Engineer: A tryptophan sits in one helix of our target, a NIPSNAP domain-containing protein from Actinomycetes, and a nanobody phenylalanine rests against it.

The target is: MYQLRFYTLRTAEALQDYATVHWPRHIPSLRAFGVTTHGIWTDHDADTHRLVALIAYPDGADPGEVTAAYMASPEFAADMRGFDIGNIVDVEEVLLDPAALSPLS

The starting nanobody, numbered sequentially along its chain, is: QVQLVETGGGLVQAGGSLRLSCAASGSTSFIRRMGWFRQAPGKEREFVATIRFYRDRTYYADSVKGRFTISRDNGKNMVYLQMHSLKPEDTAIYYCAAALLFGSDRPDYPNYWGQGTQVTVSS

Structure prediction before any mutation:
């Protein structure tokens, strides 16, 4: 099961920090919890302060349980060290199933 | 960790009203959405309503739209479900749910659940 995640950051500085420091830390930590990161992008319109991530959960996993376990872990605490979580003002997500012949399946 | 406690359930006659409350405690600064789900006997748990903390945007299941209102108290980590025009088919255990930075309230994958509160609507 795939998921698009949209993060809205309070400022351009917070976006840059989250994208270049903290998401690179999330990637290996999430993999240890069975979550694969396929891509991380920032919105081309810089005034949006938006980051987009595409991840995949293991087959049969409950996304809420998996991500709760990650967020309770020492890995998550280390990954977020130095970042004010109040700068993440919104998160939107869409769970996705691959279409037929999708290159990601 | 986040703990969610529901109150306000009970027995009510058809056409009546109830207000459910959910109090969040613990690591509440990570919460970005809260909502309500319900489970009737012999059925799967279903989405009822959700509120996103960013601009308090609300979404409702079609079965409750126009009858139920979700709201929150910004200063108290409290979420409410005001239920009007209750029907016997609204009888269920109602669960409060929260989605954090990596959680999802769609399709029914929040990070944390409350213990549930029973709502019974008699005809």
């Amino acid at each position: 099961m795939y998921q698009l995640r949209f993060y809205t950051l309070r400022t351009a500085e917070a976006l840059q920090d989250y994208a270049t420091v903290h998401w690179p830390r999330h990637i290996p930590s999430l993999r240890a919890f069975g979550v694969t990161t396929h891509g991380i992008w920032t919105d081309h319109d810089a005034d949006t302060h938006r980051l987009v991530a595409l991840i995949a959960y293991p087959d049969g996993a409950d996304p809420g349980e998996v991500t709760a376990a990650y967020m309770a872990s020492p890995e998550f605490a280390a990954d977020m060290r130095g970042f004010d979580i109040g700068n993440i003002v919104d998160v939107e997500e869409v769970l996705l199933d691959p279409a037929a012949l999708s290159p990601l399946s | 960790q986040v703990q969610l406690v529901e109150t306000g359930g009970g027995l009510v006659q058809a056409g009546g009203s109830l207000r459910l409350s959910c109090a969040a405690s613990g690591s509440t600064s990570f919460i970005r959405r809260m909502g309500w789900f319900r489970q009737a006997p012999g059925k799967e748990r279903e989405f009822v309503a959700t509120i996103r903390f960013y601009r308090d945007r609300t979404y409702y299941a079609d079965s409750v739209k126009g009858r139920f209102t979700i709201s929150r108290d910004n200063g108290k980590n409290m979420v409410y479900l005001q239920m009007h025009s209750l029907k016997p088919e609204d009888t269920a255990i109602y669960y409060c749910a929260a989605a954090l930075l990596f959680g999802s309230d769609r399709p029914d994958y929040p990070n944390y659940w409350g213990q549930g509160t029973q709502v019974t609507v008699s005809s």

How do they meet?

Analyst: The binder's CDR3 lies across the target's helices and strands, with Phe102 against that tryptophan, Trp23. CDR1 reaches the target's Phe76 and Ile85, and CDR2 its strand around Asp90. Every structure here comes from a model, and every effect on binding is computed from it, not measured.

Engineer: Substitutions are always in the binder, and each mutant is compared with the incumbent, the best design so far. What about Phe102Thr with Pro110Ala? Phe102 nestles among the target's Trp23, His26, Tyr70, Met71 and Phe76, while Pro110 grazes Gly64.

Analyst: The pair is predicted to impair binding, and no reliable pose emerges. Threonine is probably too small for that largely aromatic pocket, though the substitutions cannot be separated.

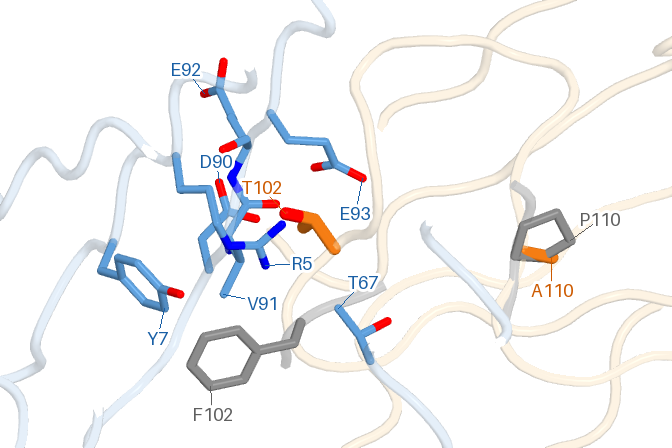
Phe102Thr and Pro110Ala overlaid on the earlier pose near target Arg5, Thr67 and Glu93, with old side chains gray, new ones orange and target residues blue. Only one of the repeated predictions is pictured each time, with dashes for its possible hydrogen bonds; the text counts only contacts that most of the models share.

Engineer: And Ser29Pro, Gly103Phe and Tyr109Arg? Ser29 brushes the target's Ile85, Gly103 skims Arg5, Thr67 and Glu93, and Tyr109 lies against Met1, Asp62, Pro63 and Leu95.

Analyst: This mutant is a poorer predicted binder, with no dependable placement. A ring may not fit at 103, and arginine may suit Tyr109's mostly nonpolar patch badly.

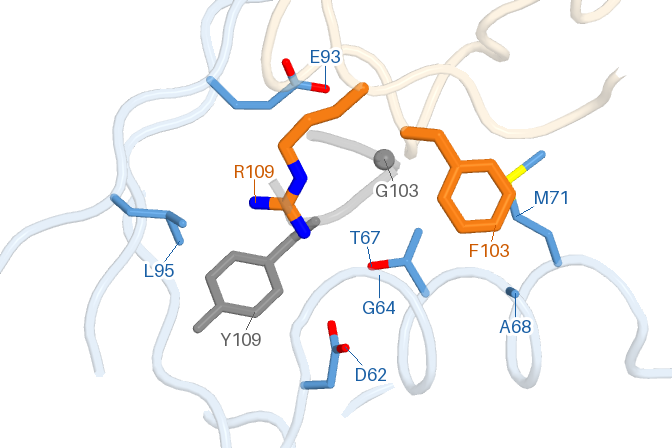
Gly103Phe and Tyr109Arg with target Asp62, Thr67, Glu93 and Leu95.

Engineer: What of Arg57Lys with Leu100Gly? Arg57 in CDR2 hardly reaches the target's Glu92, and Leu100 leans on Met71.

Analyst: They are predicted to improve binding greatly, giving a new incumbent. Lys57 has no lasting contact and Gly100 only faint ones, but the binder's Leu101 gains a backbone hydrogen bond to the target's Tyr7. Glycine may let CDR3 settle closer to the strands.

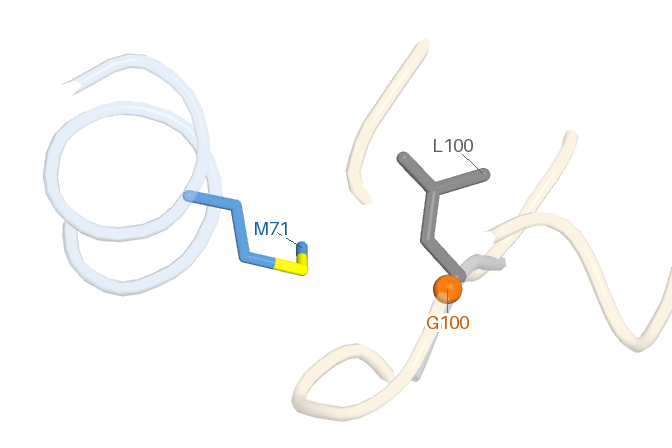
Leu100Gly beside target Met71.

Engineer: How about Gly103Ser, Asn111Asp and Tyr112Asn? Gly103's backbone now bonds to the target's Arg5. Asn111 hydrogen-bonds to Thr67 and the Gly64 backbone, and Tyr112 brushes Ala68 and Met71.

Analyst: Predicted binding is severely impaired, and the pose becomes uncertain. Even serine may crowd position 103, and aspartate cannot donate hydrogen bonds as asparagine does.

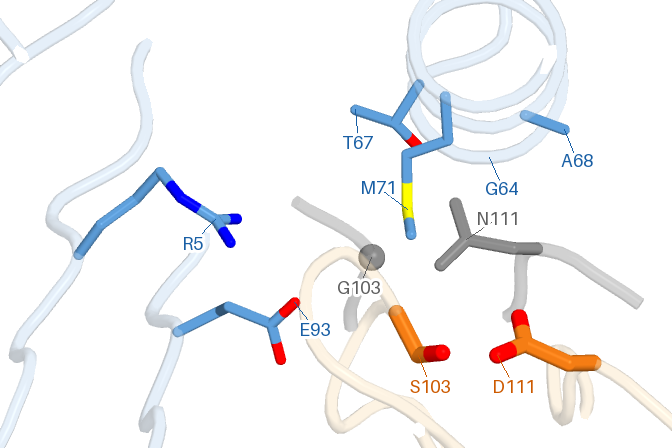
Gly103Ser and Asn111Asp with target Arg5, Gly64 and Thr67.

Engineer: Take Ser104Pro with Asp105Ser. Ser104 hydrogen-bonds to the target's Glu93. Asp105 does so through its backbone, but brings a like charge close.

Analyst: The result is a poorer predicted binder. Pro104 shifts to Gly64, Ser105 rests along Glu93, Val94 and Leu95, and the hydrogen bonds to Glu93 go. Losing them may outweigh any relief from repulsion.

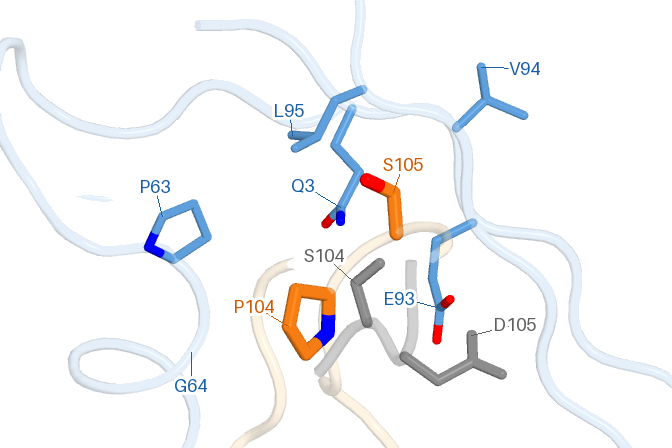
Ser104Pro and Asp105Ser, the old binder overlaid on the new pose, with target Gly64, Glu93 and Leu95.

Engineer: What happens with Leu101Ile, Tyr109Arg and Tyr112Lys? Leu101 sits against the target's Phe76, Ile85 and Ile88, its backbone bonded to Arg5 and Tyr7. Tyr109 covers Met1, Pro63 and Leu95, and Tyr112 grazes Ala68 and Met71.

Analyst: They are predicted to impair binding heavily. Ile101 reaches Val91 but loses Phe76 and the backbone bonds, and neither new charged residue keeps a stable contact. Giving up the ring at 109 may loosen the whole loop.

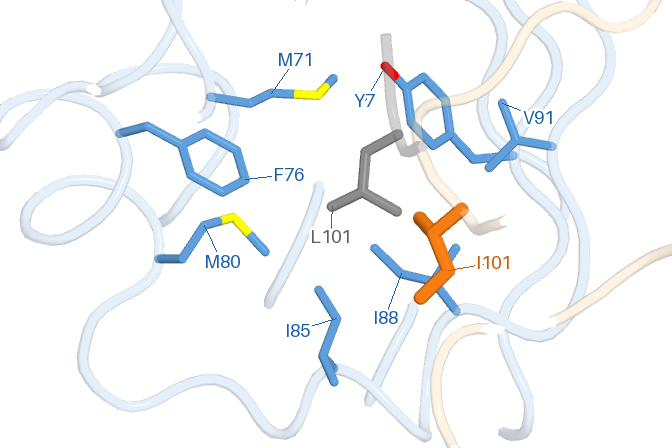
Leu101Ile among target Tyr7, Phe76, Ile85, Ile88 and Val91.

Engineer: And Phe30Ile, Arg33Ala and Asp105Ser? In CDR1, Phe30 touches the target's Phe76 and Ile85, while Arg33 bonds to the Val91 backbone and forms a salt bridge with Glu93, close to positively charged Arg5. Asp105 still sits by Glu93.

Analyst: This is a better predicted binder and becomes the incumbent. Ile30 meets Met71 and Phe76, Ala33 makes no regular contact, and Ser105 hydrogen-bonds to Glu93 through both backbone and side chain. Removing like-charge pairings plausibly repays the lost salt bridge.

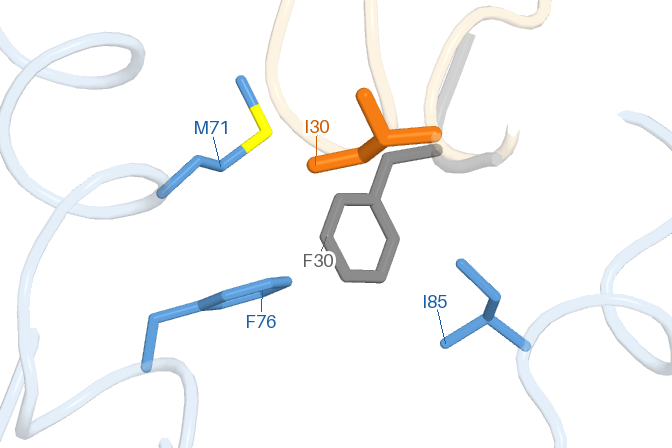
Phe30Ile with target Met71, Phe76 and Ile85.

Engineer: Consider Ser29Val, Gly103Ile and Tyr109Phe. Ser29 skims the target's Ile85, Gly103 bonds to Arg5, and Tyr109 rests on Met1, Pro63 and Leu95.

Analyst: That makes a much poorer predicted binder, without a trustworthy pose. Bulk at 103 is the likeliest cause, since the other substitutions are milder.

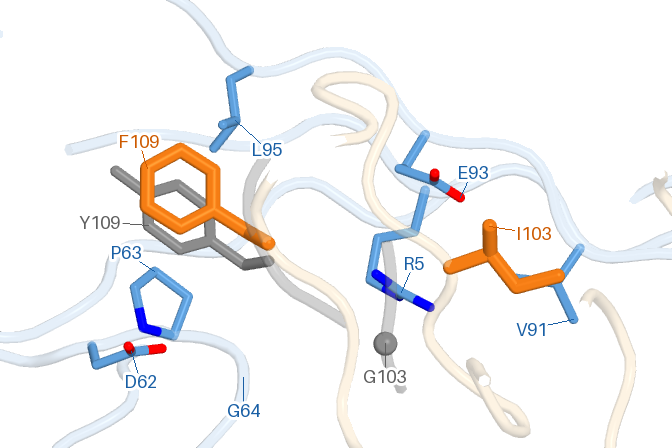
Tyr109Phe and Gly103Ile overlaid on the earlier pose, with target Arg5, Pro63 and Leu95.

Engineer: What about Gly100Pro with Gly103Ile? Gly100 lightly touches the target's Arg5 and Met71, and Gly103 has its backbone bond to Arg5.

Analyst: They are predicted to impair binding sharply, and no convincing complex forms. Both restrict a backbone that may need glycine's freedom to turn around the binder's Phe102.

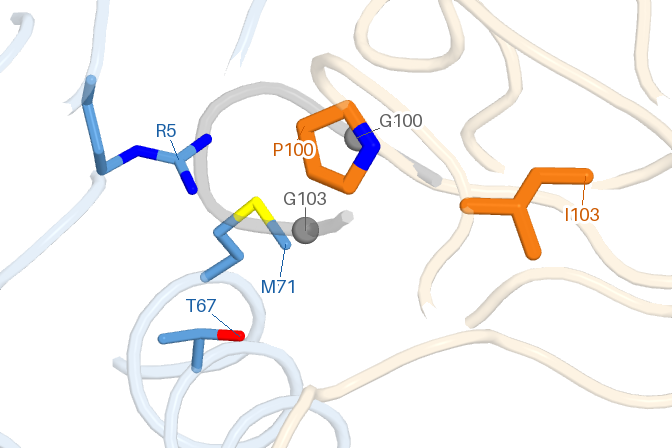
Gly100Pro and Gly103Ile overlaid on the earlier pose, with target Arg5, Thr67 and Met71.

Engineer: And Ile30Leu with Ser104Pro? Ile30 contacts the target's Met71 and Phe76, while Ser104 hydrogen-bonds to Gln3 and lies against Glu93.

Analyst: The mutant is a poorer predicted binder. Leu30 keeps only Phe76, and Pro104 stays on Glu93 but has no hydroxyl for Gln3. Either loss could account for it.

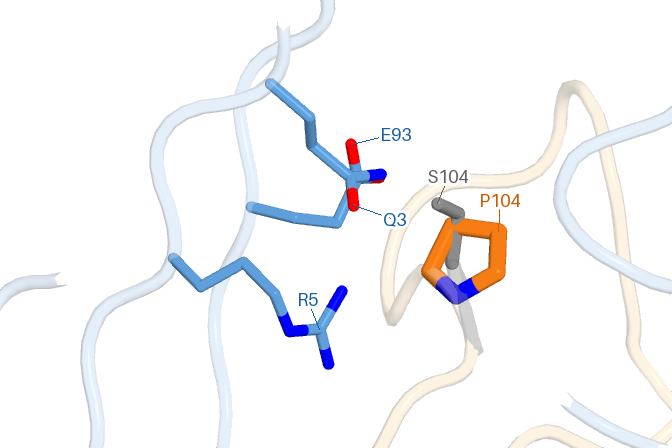
Ser104Pro with target Gln3, Arg5 and Glu93.

Engineer: How do Leu101Ile, Tyr109Phe and Pro110Ile fare? Leu101 meets the target's Ile85 and Ile88 and bonds to Arg5 and Tyr7. Tyr109 covers Met1, Pro63 and Leu95, and Pro110 grazes Gly64.

Analyst: They are predicted to improve binding, so the incumbent takes them on. Ile101 keeps the backbone bonds and fits against Phe76, Ile88 and Val91. Phe109 adds Gln3 and Tyr57, perhaps seating deeper without a hydroxyl, while Ile110 still only brushes Gly64. The binder's Arg106 gains a salt bridge to Glu93. Both Leu101Ile and Tyr109Phe appeared in losing mutants, so their partners seem to matter.

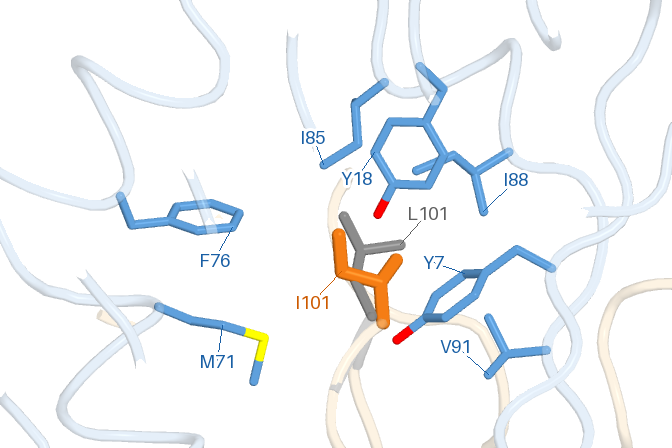
Leu101Ile with target Tyr7, Phe76, Ile88 and Val91.

Engineer: What of Arg52Lys, Ile101Leu and Phe109Leu? Arg52 in CDR2 forms salt bridges with the target's Asp90 and Glu92 and lies along the latter. Ile101 and Phe109 sit as you just described.

Analyst: This is a far poorer predicted binder. Lys52 retains the salt bridges but not the packing, Leu101 trades Val91 for Ile85, and Leu109 loses Met1, Gln3 and Tyr57. Shape appears to count even when charge and hydrophobicity are preserved.

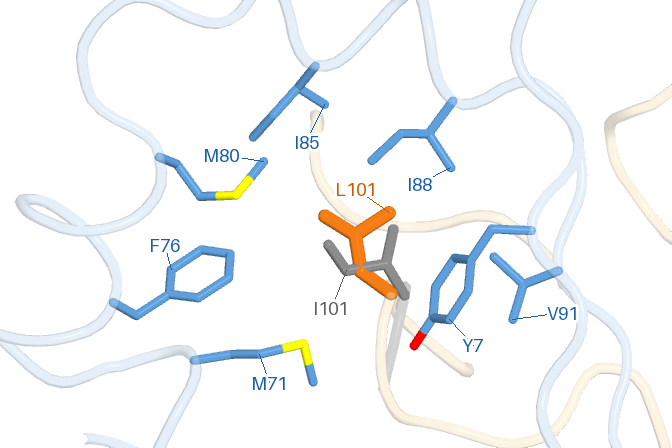
Ile101Leu with target Phe76, Ile85, Ile88 and Val91.

Engineer: Take Arg32Tyr with Ser104Arg. Arg32 hydrogen-bonds to the target's backbone at Ile85 and Ile88, and Ser104 now bonds to Glu93.

Analyst: Predicted binding is strongly impaired. Tyr32 spreads over Ile85, Ile88, Asp90 and Val91 without those bonds, and the binder's Ile30 slips off Met71 and Ile85. Arg104 gains a salt bridge to Glu93, but that apparently cannot offset a displaced CDR1.

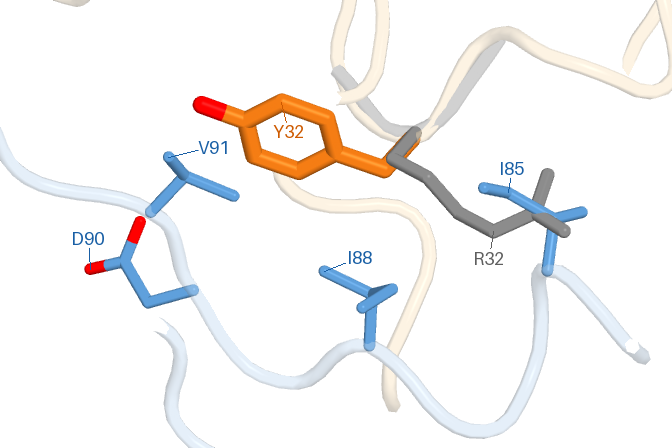
Arg32Tyr, the old binder overlaid on the new pose, with target Ile85, Ile88, Asp90 and Val91.

Engineer: And Ser29Thr, Ser104Asp and Asn111Asp? Ser29 brushes the target's Ile85, Ser104 bonds to Glu93, and Asn111 to Gly64 and Thr67.

Analyst: They are predicted to impair binding by a wide margin. Thr29 changes little. Asp104 bonds to Gln3 but sets a negative charge beside Glu93, which loses its salt bridge with the binder's Arg106. Asp111 keeps Thr67 but drops Gly64, probably for lack of a donor.

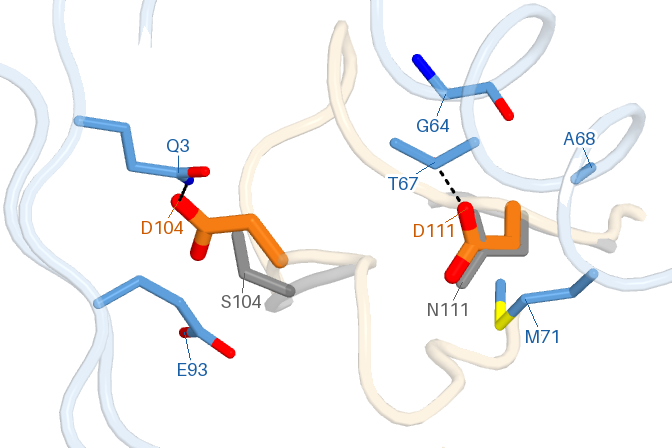
Asn111Asp and Ser104Asp with target Gln3, Gly64, Thr67 and Glu93.

Engineer: What about Phe102Asp, Arg106Gly and Ile110Leu? Phe102 fills the target's Trp23 pocket, Arg106 pairs with Glu93 and touches Leu95, and Ile110 skims Gly64.

Analyst: The result is a much poorer predicted binder, with no settled pose. Burying a charge in an aromatic pocket should be costly, and glycine cannot supply the salt bridge.

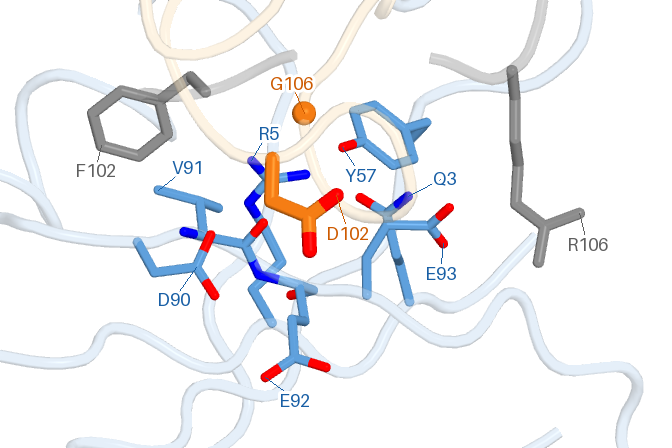
Phe102Asp and Arg106Gly overlaid on the earlier pose, with target Arg5, Asp90 and Glu93.

Engineer: Consider Gly100Leu, Phe109Tyr and Ile110Pro, which restore starting residues. Gly100 grazes the target's Met71, Phe109 spans the patch from Met1 to Leu95, and Ile110 brushes Gly64.

Analyst: They are predicted to impair binding greatly. Leu100 and Pro110 hold no consistent contact, Tyr109 touches only Pro63 and Gly64, and the binder's Ile30 leaves Met71 and Phe76. Leucine may push the neighboring loops out of place.

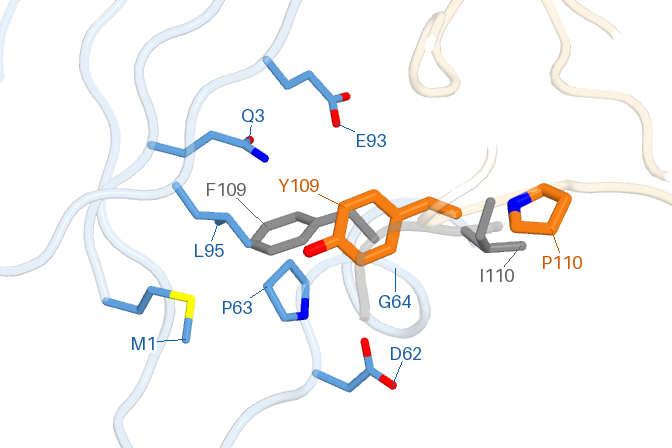
Phe109Tyr and Ile110Pro with target Met1, Pro63, Gly64 and Leu95.

Engineer: And Ser29Arg, Asn111Tyr and Tyr112Trp? Ser29 and Tyr112 touch the target only lightly, while Asn111 bonds to Gly64 and Thr67 and rests on Ala68 and Met71.

Analyst: This is a far poorer predicted binder, lacking a credible pose. Larger rings may not fit against that helix.

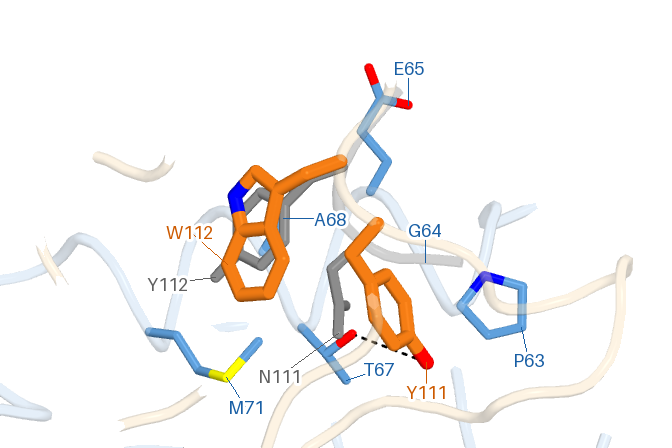
Asn111Tyr and Tyr112Trp with target Gly64, Thr67, Ala68 and Met71.

Engineer: What about Asn111Met with Tyr112Met, replacing the same residues along that target helix?

Analyst: Predicted binding is badly impaired, again with no reliable placement. Methionine is flexible, so the missing amide hydrogen bonds may matter beyond size, although Tyr112 changes too.

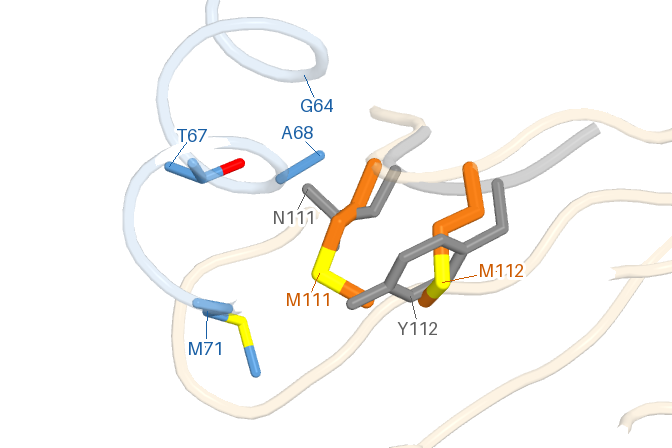
Asn111Met and Tyr112Met with target Gly64, Thr67, Ala68 and Met71.

Engineer: And Ile30Ser, Ile101Val and Ile110Met? Ile30 lies on the target's Met71, Phe76 and Ile85, Ile101 on Phe76, Ile88 and Val91, and Ile110 grazes Gly64.

Analyst: They make a much poorer predicted binder. Ser30 only skims Ile85, Val101 keeps the backbone bonds but swaps Val91 for Ile85, and Met110 contacts as little as before. The smaller side chains probably leave the hydrophobic surface around Phe76 underfilled.

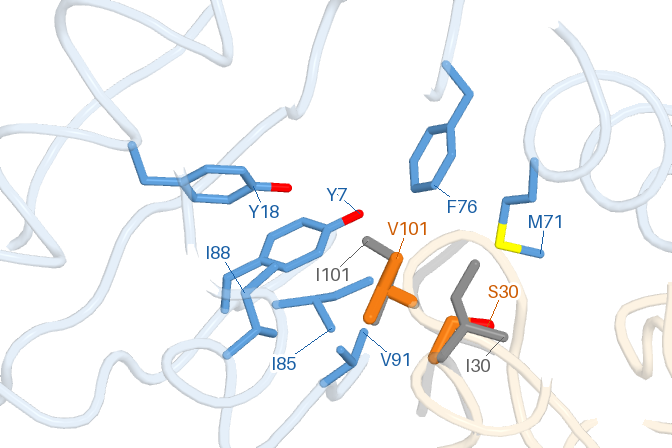
Ile101Val and Ile30Ser with target Met71, Phe76, Ile85 and Val91.

Engineer: Which design comes out best overall?

Analyst: The one carrying Phe30Ile, Arg33Ala, Arg57Lys, Leu100Gly, Leu101Ile, Asp105Ser, Tyr109Phe and Pro110Ile. It is a far better predicted binder than the start, with a confidently modelled interface.

Its sequence is: QVQLVETGGGLVQAGGSLRLSCAASGSTSIIRAMGWFRQAPGKEREFVATIRFYRDKTYYADSVKGRFTISRDNGKNMVYLQMHSLKPEDTAIYYCAAAGIFGSSRPDFINYWGQGTQVTVSS

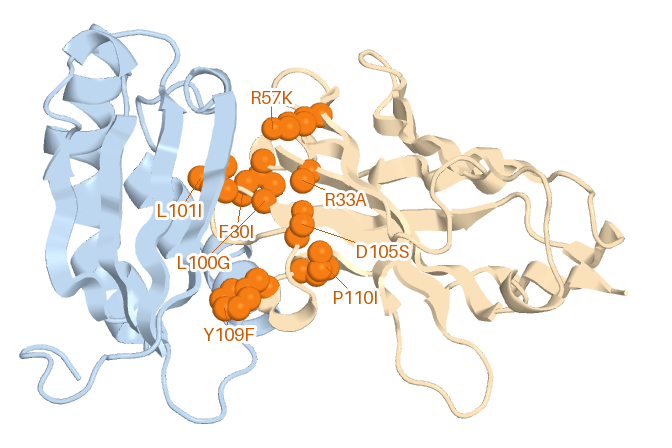
The final complex, target pale blue and binder pale orange, with side chains that differ from the start as orange spheres.

Engineer: What does this target want from a binder?

Analyst: Substitutions always came in groups, so each position's role is inferred. The predictions favor phenylalanine at binder position 102 for the target's Trp23 pocket, phenylalanine at 109 for the patch around Met1 and Leu95, and isoleucines at 30 and 101 against Phe76. Glycines at 100 and 103 seem to let CDR3 bond its backbone to the target's Arg5 and Tyr7.

Around that core they favor hydrogen-bond donors: the binder's Arg32 for the backbone of Ile85 and Ile88, Asn111 for Gly64 and Thr67, and Ser104 for Glu93. The binder's Arg52 and Arg106 complement the acidic strand carrying Asp90, Glu92 and Glu93.

They disfavor any side chain at 103, proline at 104, small polar residues at 30 or 102, arginine at 109, replacing Asn111, and like charges beside the target's Arg5 or Glu93.